User: The target is a DUF4440 domain-containing protein, with this sequence: MTSTEALTVPSAIREADRAVRAVIDAVCAAWAANDADAFVEPYAPDATVLLPGTFRHDREELRTAMAAAFAGPLKGSRALNEVQSVRFPGEDTALVICTRSVVLAGEDEPREESHALDSWVLSASDGAWWVRGFHGCPAHQA

My starting minibinder is: SKPFPERVYEEYFEMFKAYYKKVKEEGGDLEALKKKPREFVRSMHGKVGDDLFDKTYEKIEKELN

Modelled complex:
Amino acid sequence: MTSTEALTVPSAIREADRAVRAVIDAVCAAWAANDADAFVEPYAPDATVLLPGTFRHDREELRTAMAAAFAGPLKGSRALNEVQSVRFPGEDTALVICTRSVVLAGEDEPREESHALDSWVLSASDGAWWVRGFHGCPAHQA
Amino acid sequence: SKPFPERVYEEYFEMFKAYYKKVKEEGGDLEALKKKPREFVRSMHGKVGDDLFDKTYEKIEKELN
């Protein structure tokens, strides 16, 4: 008799984990394509983005900023993201921690100063997961 | 298709009900069986998971007793 039968993760949670990771993958793919419209597609209209010294107040402001970046300093660049954790506090919320770094056009290695820890807040609605908040924090080793 | 929270609740309900039935049929300790499932739900959902767990078990006990 097994008195300690292992609990299994609900299929709804496994599906949500995959969907949330797919959102982050889609944002990375859009970065690599330098496509600002695709980049913001999974963001809710009122999503906020915080970066050092920078606050993007909604999705349209983010789209405009990314379009400018992809036409300038980030042209031809790609982001390397690695999900560190996905958690589902509450009823319809996901919290994701990622490491991020950026490889510039014509380079093979990420720039040390681009290393970051990112916090993503997503919520479920209308059968999909939407980015509601993003906070990027520099995280480079001395 | 059901909202994410409703699907999660239904899966927990069926999983914990099946486990509850098994322990009851085998003459096991029904109060002791709650420890691991409560910890599991708490680890997945934080403090709100405690409420989800308690409501789920209340419903199971009402249905099966």

Where does it sit?

Expert: Its first two helices are modelled against the target's N-terminal loop around Leu7 to Pro10, the following helix from Ser11 to Ala16, and a loop from Phe88 to Asp92. All structures and binding effects here come from computation rather than measurement.

User: Would K36N in the binder count as an affinity-maturing mutation?

Expert: No, it is predicted to erode affinity. Lys36, in helix 2, only grazes target Leu7, yet the asparagine variant cannot be placed reliably. That faint contact hardly explains the loss. The starting design remains the current lead.

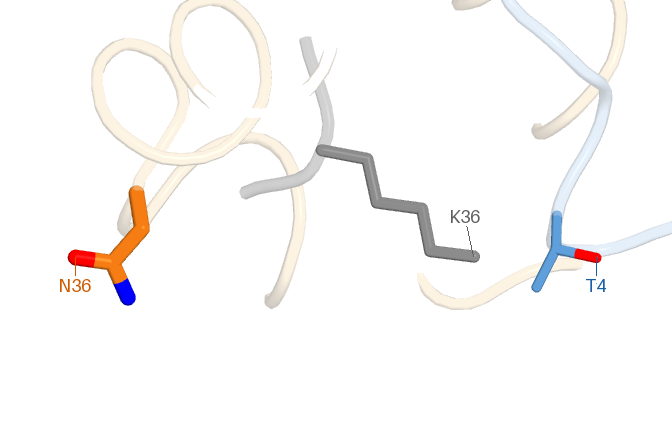
K36N overlaid on the earlier pose near target Thr4, with the old side chain gray, the new one orange and target residues blue. Each close-up shows one of several predicted models, with close polar atoms joined by dashes; the text counts only contacts that most of the models share.

User: Does E11F improve recognition of the target?

Expert: No, predicted recognition worsens. Glu11, in helix 1, rests against target Pro10 and Ser11, hydrogen-bonding to the Ser11 side chain and the backbone of Ser11 and Ala12. Phenylalanine cannot make those bonds, which may be why its binding position is uncertain.

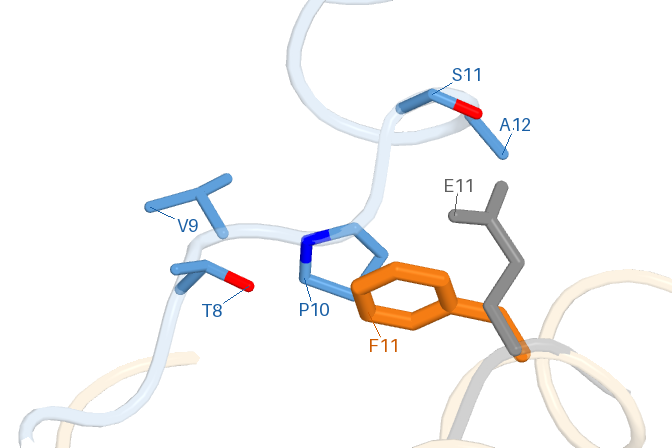
E11F overlaid on the earlier pose, beside target Thr8 to Ala12.

User: Is the P5Y variant a poorer binder than the current lead?

Expert: No, it is predicted to bind better and becomes the current lead. Pro5, in helix 1, touches target Glu91. Tyrosine also reaches target Asp92 and hydrogen-bonds to it through its own backbone, plausibly using the amide hydrogen that proline lacks. Binder Phe4 meanwhile loses contact with Glu91.

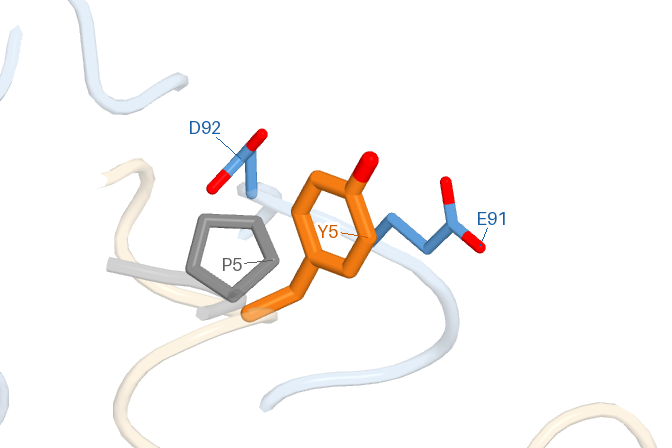
P5Y beside target Glu91 and Asp92.

User: Does Y12A push affinity up or down?

Expert: Far down, in the prediction. Tyr12, in helix 1, lies against target Pro10, and the alanine variant has no dependable placement. Aromatic rings stack well on proline, and a methyl group is probably too small to substitute.

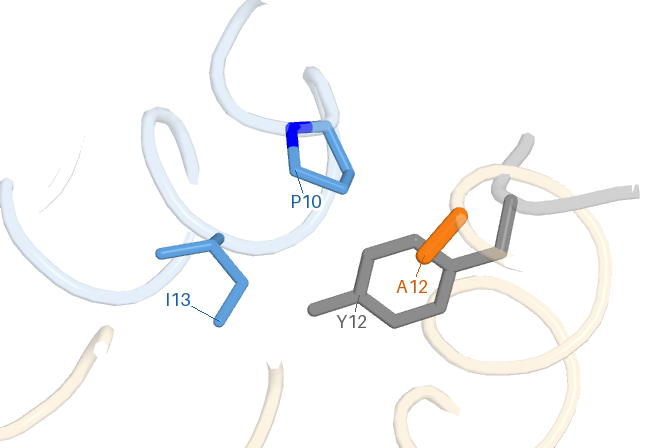
Y12A with target Pro10 and Ile13.

User: After M44F, does the binder hold the target more or less avidly?

Expert: More avidly, as modelled, so the mutation is kept. Met44, in helix 2, contacts target Ile13 and shares a backbone-to-backbone hydrogen bond with target Phe88. Phenylalanine retains both and adds target Val9, apparently filling this hydrophobic patch better. Binder His45 and Val48 also settle against target Phe88 and Pro89, respectively.

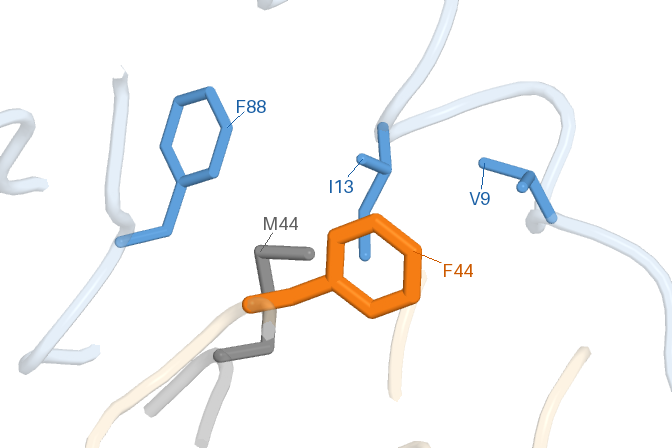
M44F among target Val9, Ile13 and Phe88.

User: Would P3S mature affinity?

Expert: Yes, computed affinity rises, and serine joins the current lead. Pro3, in a binder loop, has no lasting target contact, and serine merely brushes target Asp92. The contacts leave the gain unexplained, though a more flexible backbone might help.

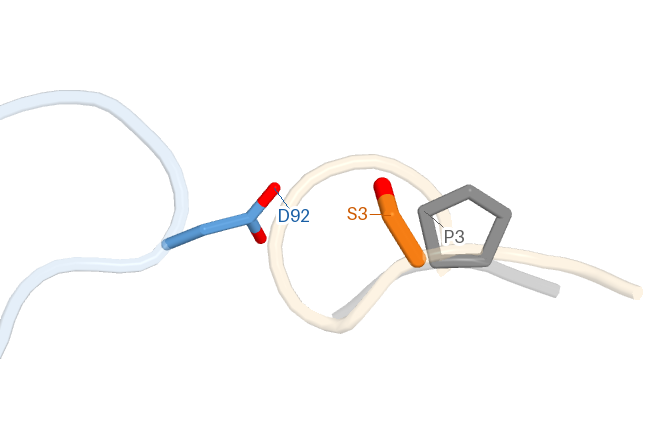
P3S near target Asp92.

User: Does Y5R confer better recognition?

Expert: No, recognition is expected to worsen. Tyr5 lies against target Gly90 and Glu91, with its backbone bonded to Asp92. Arginine forms a salt bridge with Glu91 but gives up the other interactions, while binder Val8 loses target Ile13. The charge pairing seems insufficient compensation.

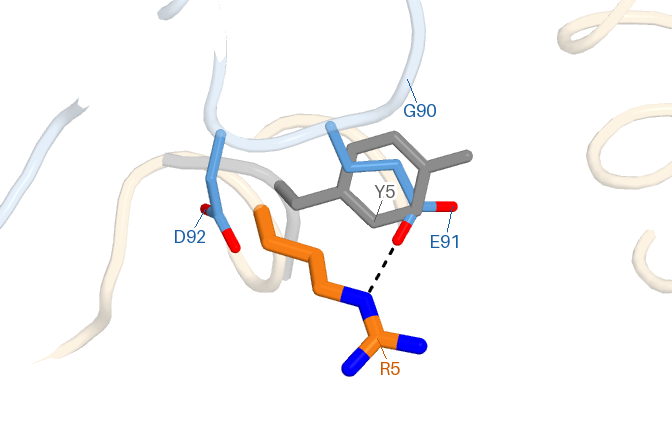
Y5R beside target Gly90, Glu91 and Asp92.

User: Is F40M a poorer binder than the current lead?

Expert: No, it is predicted to be equivalent, so Phe40 stays. From helix 2, either side chain covers target Leu7, Thr8 and Val9, suggesting that a large hydrophobic group serves here even without a ring.

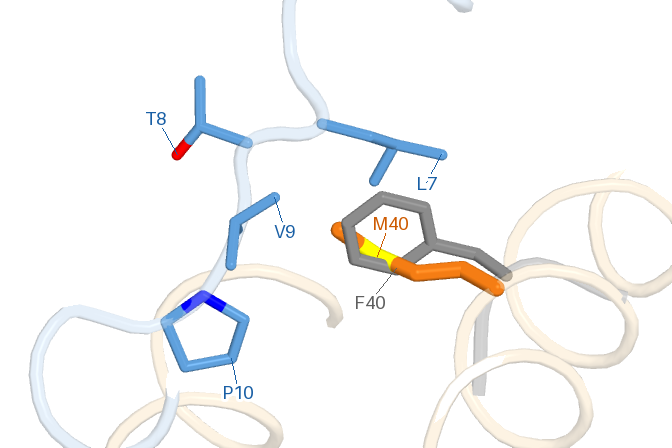
F40M against target Leu7 to Pro10.

User: Which way does F44Y move affinity?

Expert: Down, by prediction. Tyrosine keeps phenylalanine's contacts with target Val9 and Ile13 and the backbone bond to Phe88, so these don't explain the drop. Putting a hydroxyl in nonpolar surroundings may carry a cost.

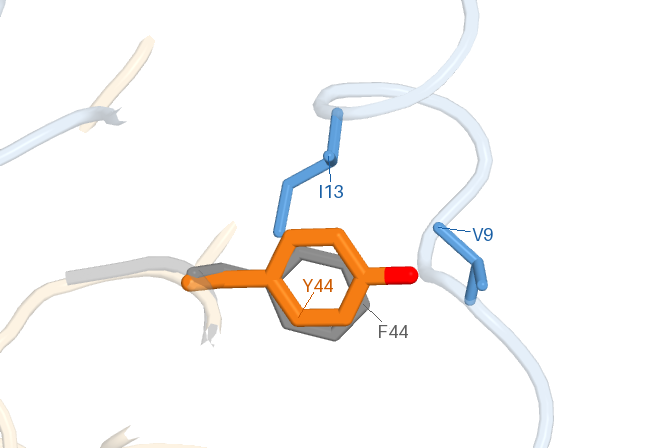
F44Y with target Val9 and Ile13.

User: With G46K, is binding more or less avid?

Expert: Much less avid, as computed. Gly46 sits in a binder loop, just within reach of target Arg87, and the lysine variant finds no convincing fit. Lysine might crowd or repel that arginine, or the loop may need a conformation that favors glycine.

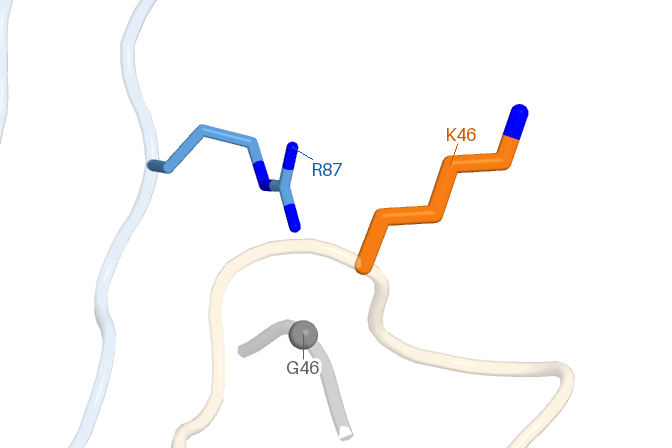
G46K overlaid on the earlier pose near target Arg87.

User: Is F40D an affinity-maturing change?

Expert: No, it sharply erodes predicted affinity. Phe40 covers target Leu7, Thr8 and Val9, whereas aspartate maintains no contact. A short, charged side chain likely prefers water to this largely nonpolar stretch.

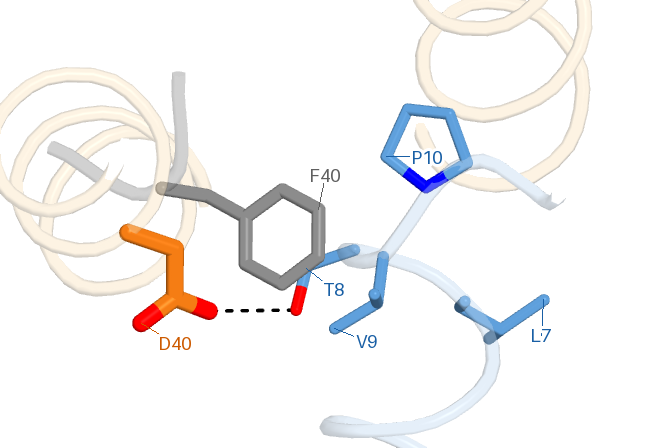
F40D beside target Leu7 to Pro10.

User: Does E11L improve recognition?

Expert: No, modelled recognition is far worse, and the binder's position becomes uncertain. Like phenylalanine, leucine cannot replace Glu11's hydrogen bonds to target Ser11 and Ala12. Both results suggest that the start of this target helix favors a hydrogen-bond acceptor capping its exposed backbone amides.

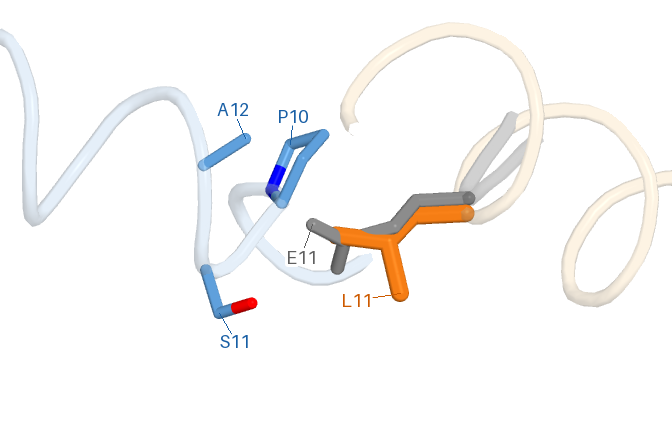
E11L overlaid on the earlier pose, with target Pro10, Ser11 and Ala12.

User: Does P37H make a poorer binder than the current lead?

Expert: No, a better one in the prediction, and it is carried forward. Both proline and histidine touch target Leu7 from helix 2. The benefit may be indirect: binder Tyr19 gains contact with Leu7 and a hydrogen bond to the target's Ala6 backbone, while binder Phe16 leaves Leu7.

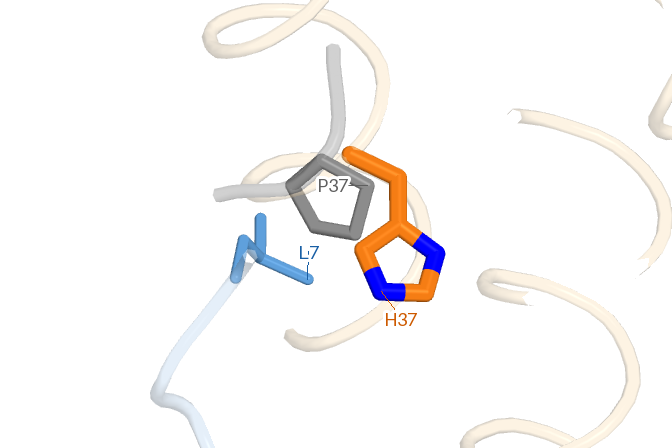
P37H next to target Leu7.

User: In your view, does Y19N send affinity up or down?

Expert: Neither direction, as computed, so Tyr19 stays in helix 1. Asparagine preserves the bond to target Ala6 while trading contact with Leu7 for Glu5. Binder Phe16, Lys22 and Val23 pick up target Leu7, Thr4 and Glu5, respectively, perhaps offsetting the missing ring.

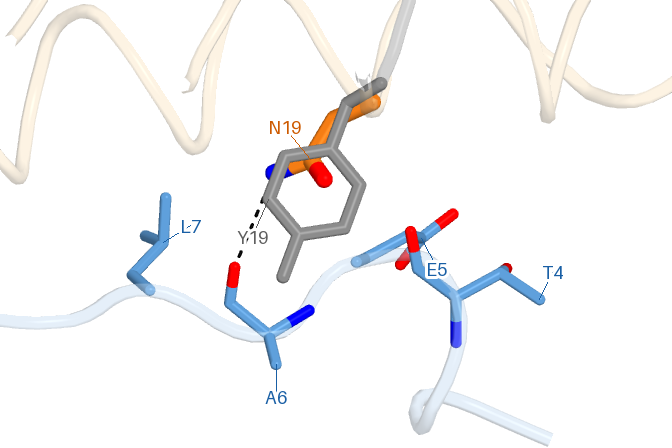
Y19N alongside target Thr4 to Leu7.

User: After A32E, is the target bound more or less avidly?

Expert: Apparently neither; predicted binding is about the same, and alanine stays. Neither residue at this helix 2 position keeps contact with the target. Binder Phe16 gains contact with target Leu7, without evident benefit.

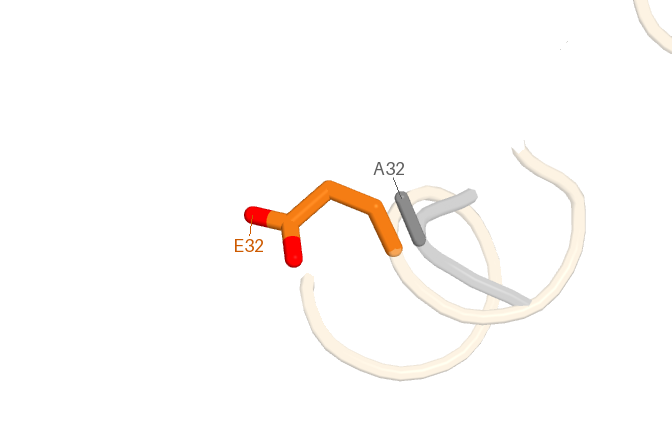
A32E, with no target residue close enough to draw.

User: Would K36Y be considered affinity-maturing?

Expert: No, expected affinity stays flat, so lysine remains. In the current lead, Lys36 touches target Glu5 and forms a salt bridge with it. Tyrosine instead spreads over target Ser3, Thr4, Glu5 and Leu7 and hydrogen-bonds to the Glu5 backbone, while binder Phe40 loses target Thr8. The gains and losses may cancel.

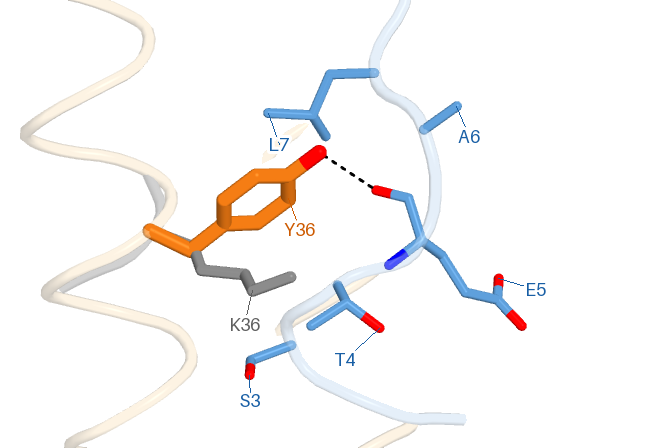
K36Y alongside target Ser3 to Leu7.

User: Which design ranks best overall?

Expert: The variant carrying P3S+P5Y+P37H+M44F, which is predicted to bind far better than the start and has a confidently modelled interface. Its sequence is: SKSFYERVYEEYFEMFKAYYKKVKEEGGDLEALKKKHREFVRSFHGKVGDDLFDKTYEKIEKELN

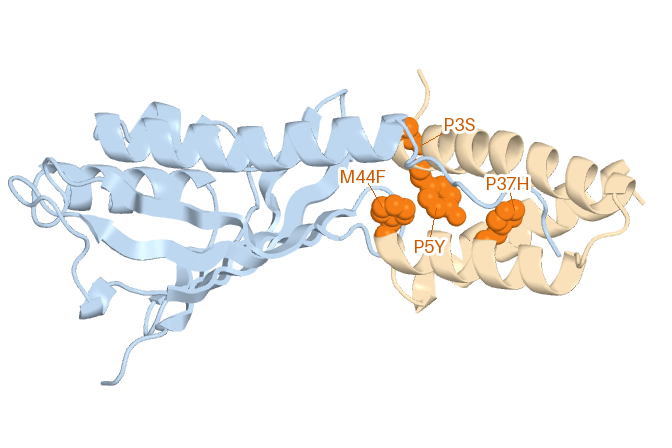
The final complex, with the target pale blue, the binder pale orange and side chains that differ from the start as orange spheres.

User: What does this target want from a binder?

Expert: The predictions favor hydrophobic coverage of target Leu7, Val9, Pro10 and Ile13. On the binder, that means phenylalanine or methionine at 40, phenylalanine over methionine or tyrosine at 44, and the ring of Tyr12. Binder Phe4 also nestles among target Ile13, Ala16, Phe88 and Trp129, and binder Arg7 pairs with target Glu15, though no variant tests either.

They also favor well-placed hydrogen bonds: binder Glu11 at the start of the target helix, the Tyr5 backbone at target Asp92, and the Phe44 backbone at target Phe88. Binder Ser3 and His37 are preferred over proline, for less clear reasons. Positions 19 and 32 tolerate the replacements tried, while 36 accepts tyrosine but fares worse with asparagine in the starting design.

The predictions argue against hydrophobic replacements for binder Glu11, alanine at 12, aspartate at 40, arginine at 5 and lysine in place of Gly46. An added salt bridge or broader contact does not by itself raise predicted affinity, so weigh each against the interactions it displaces.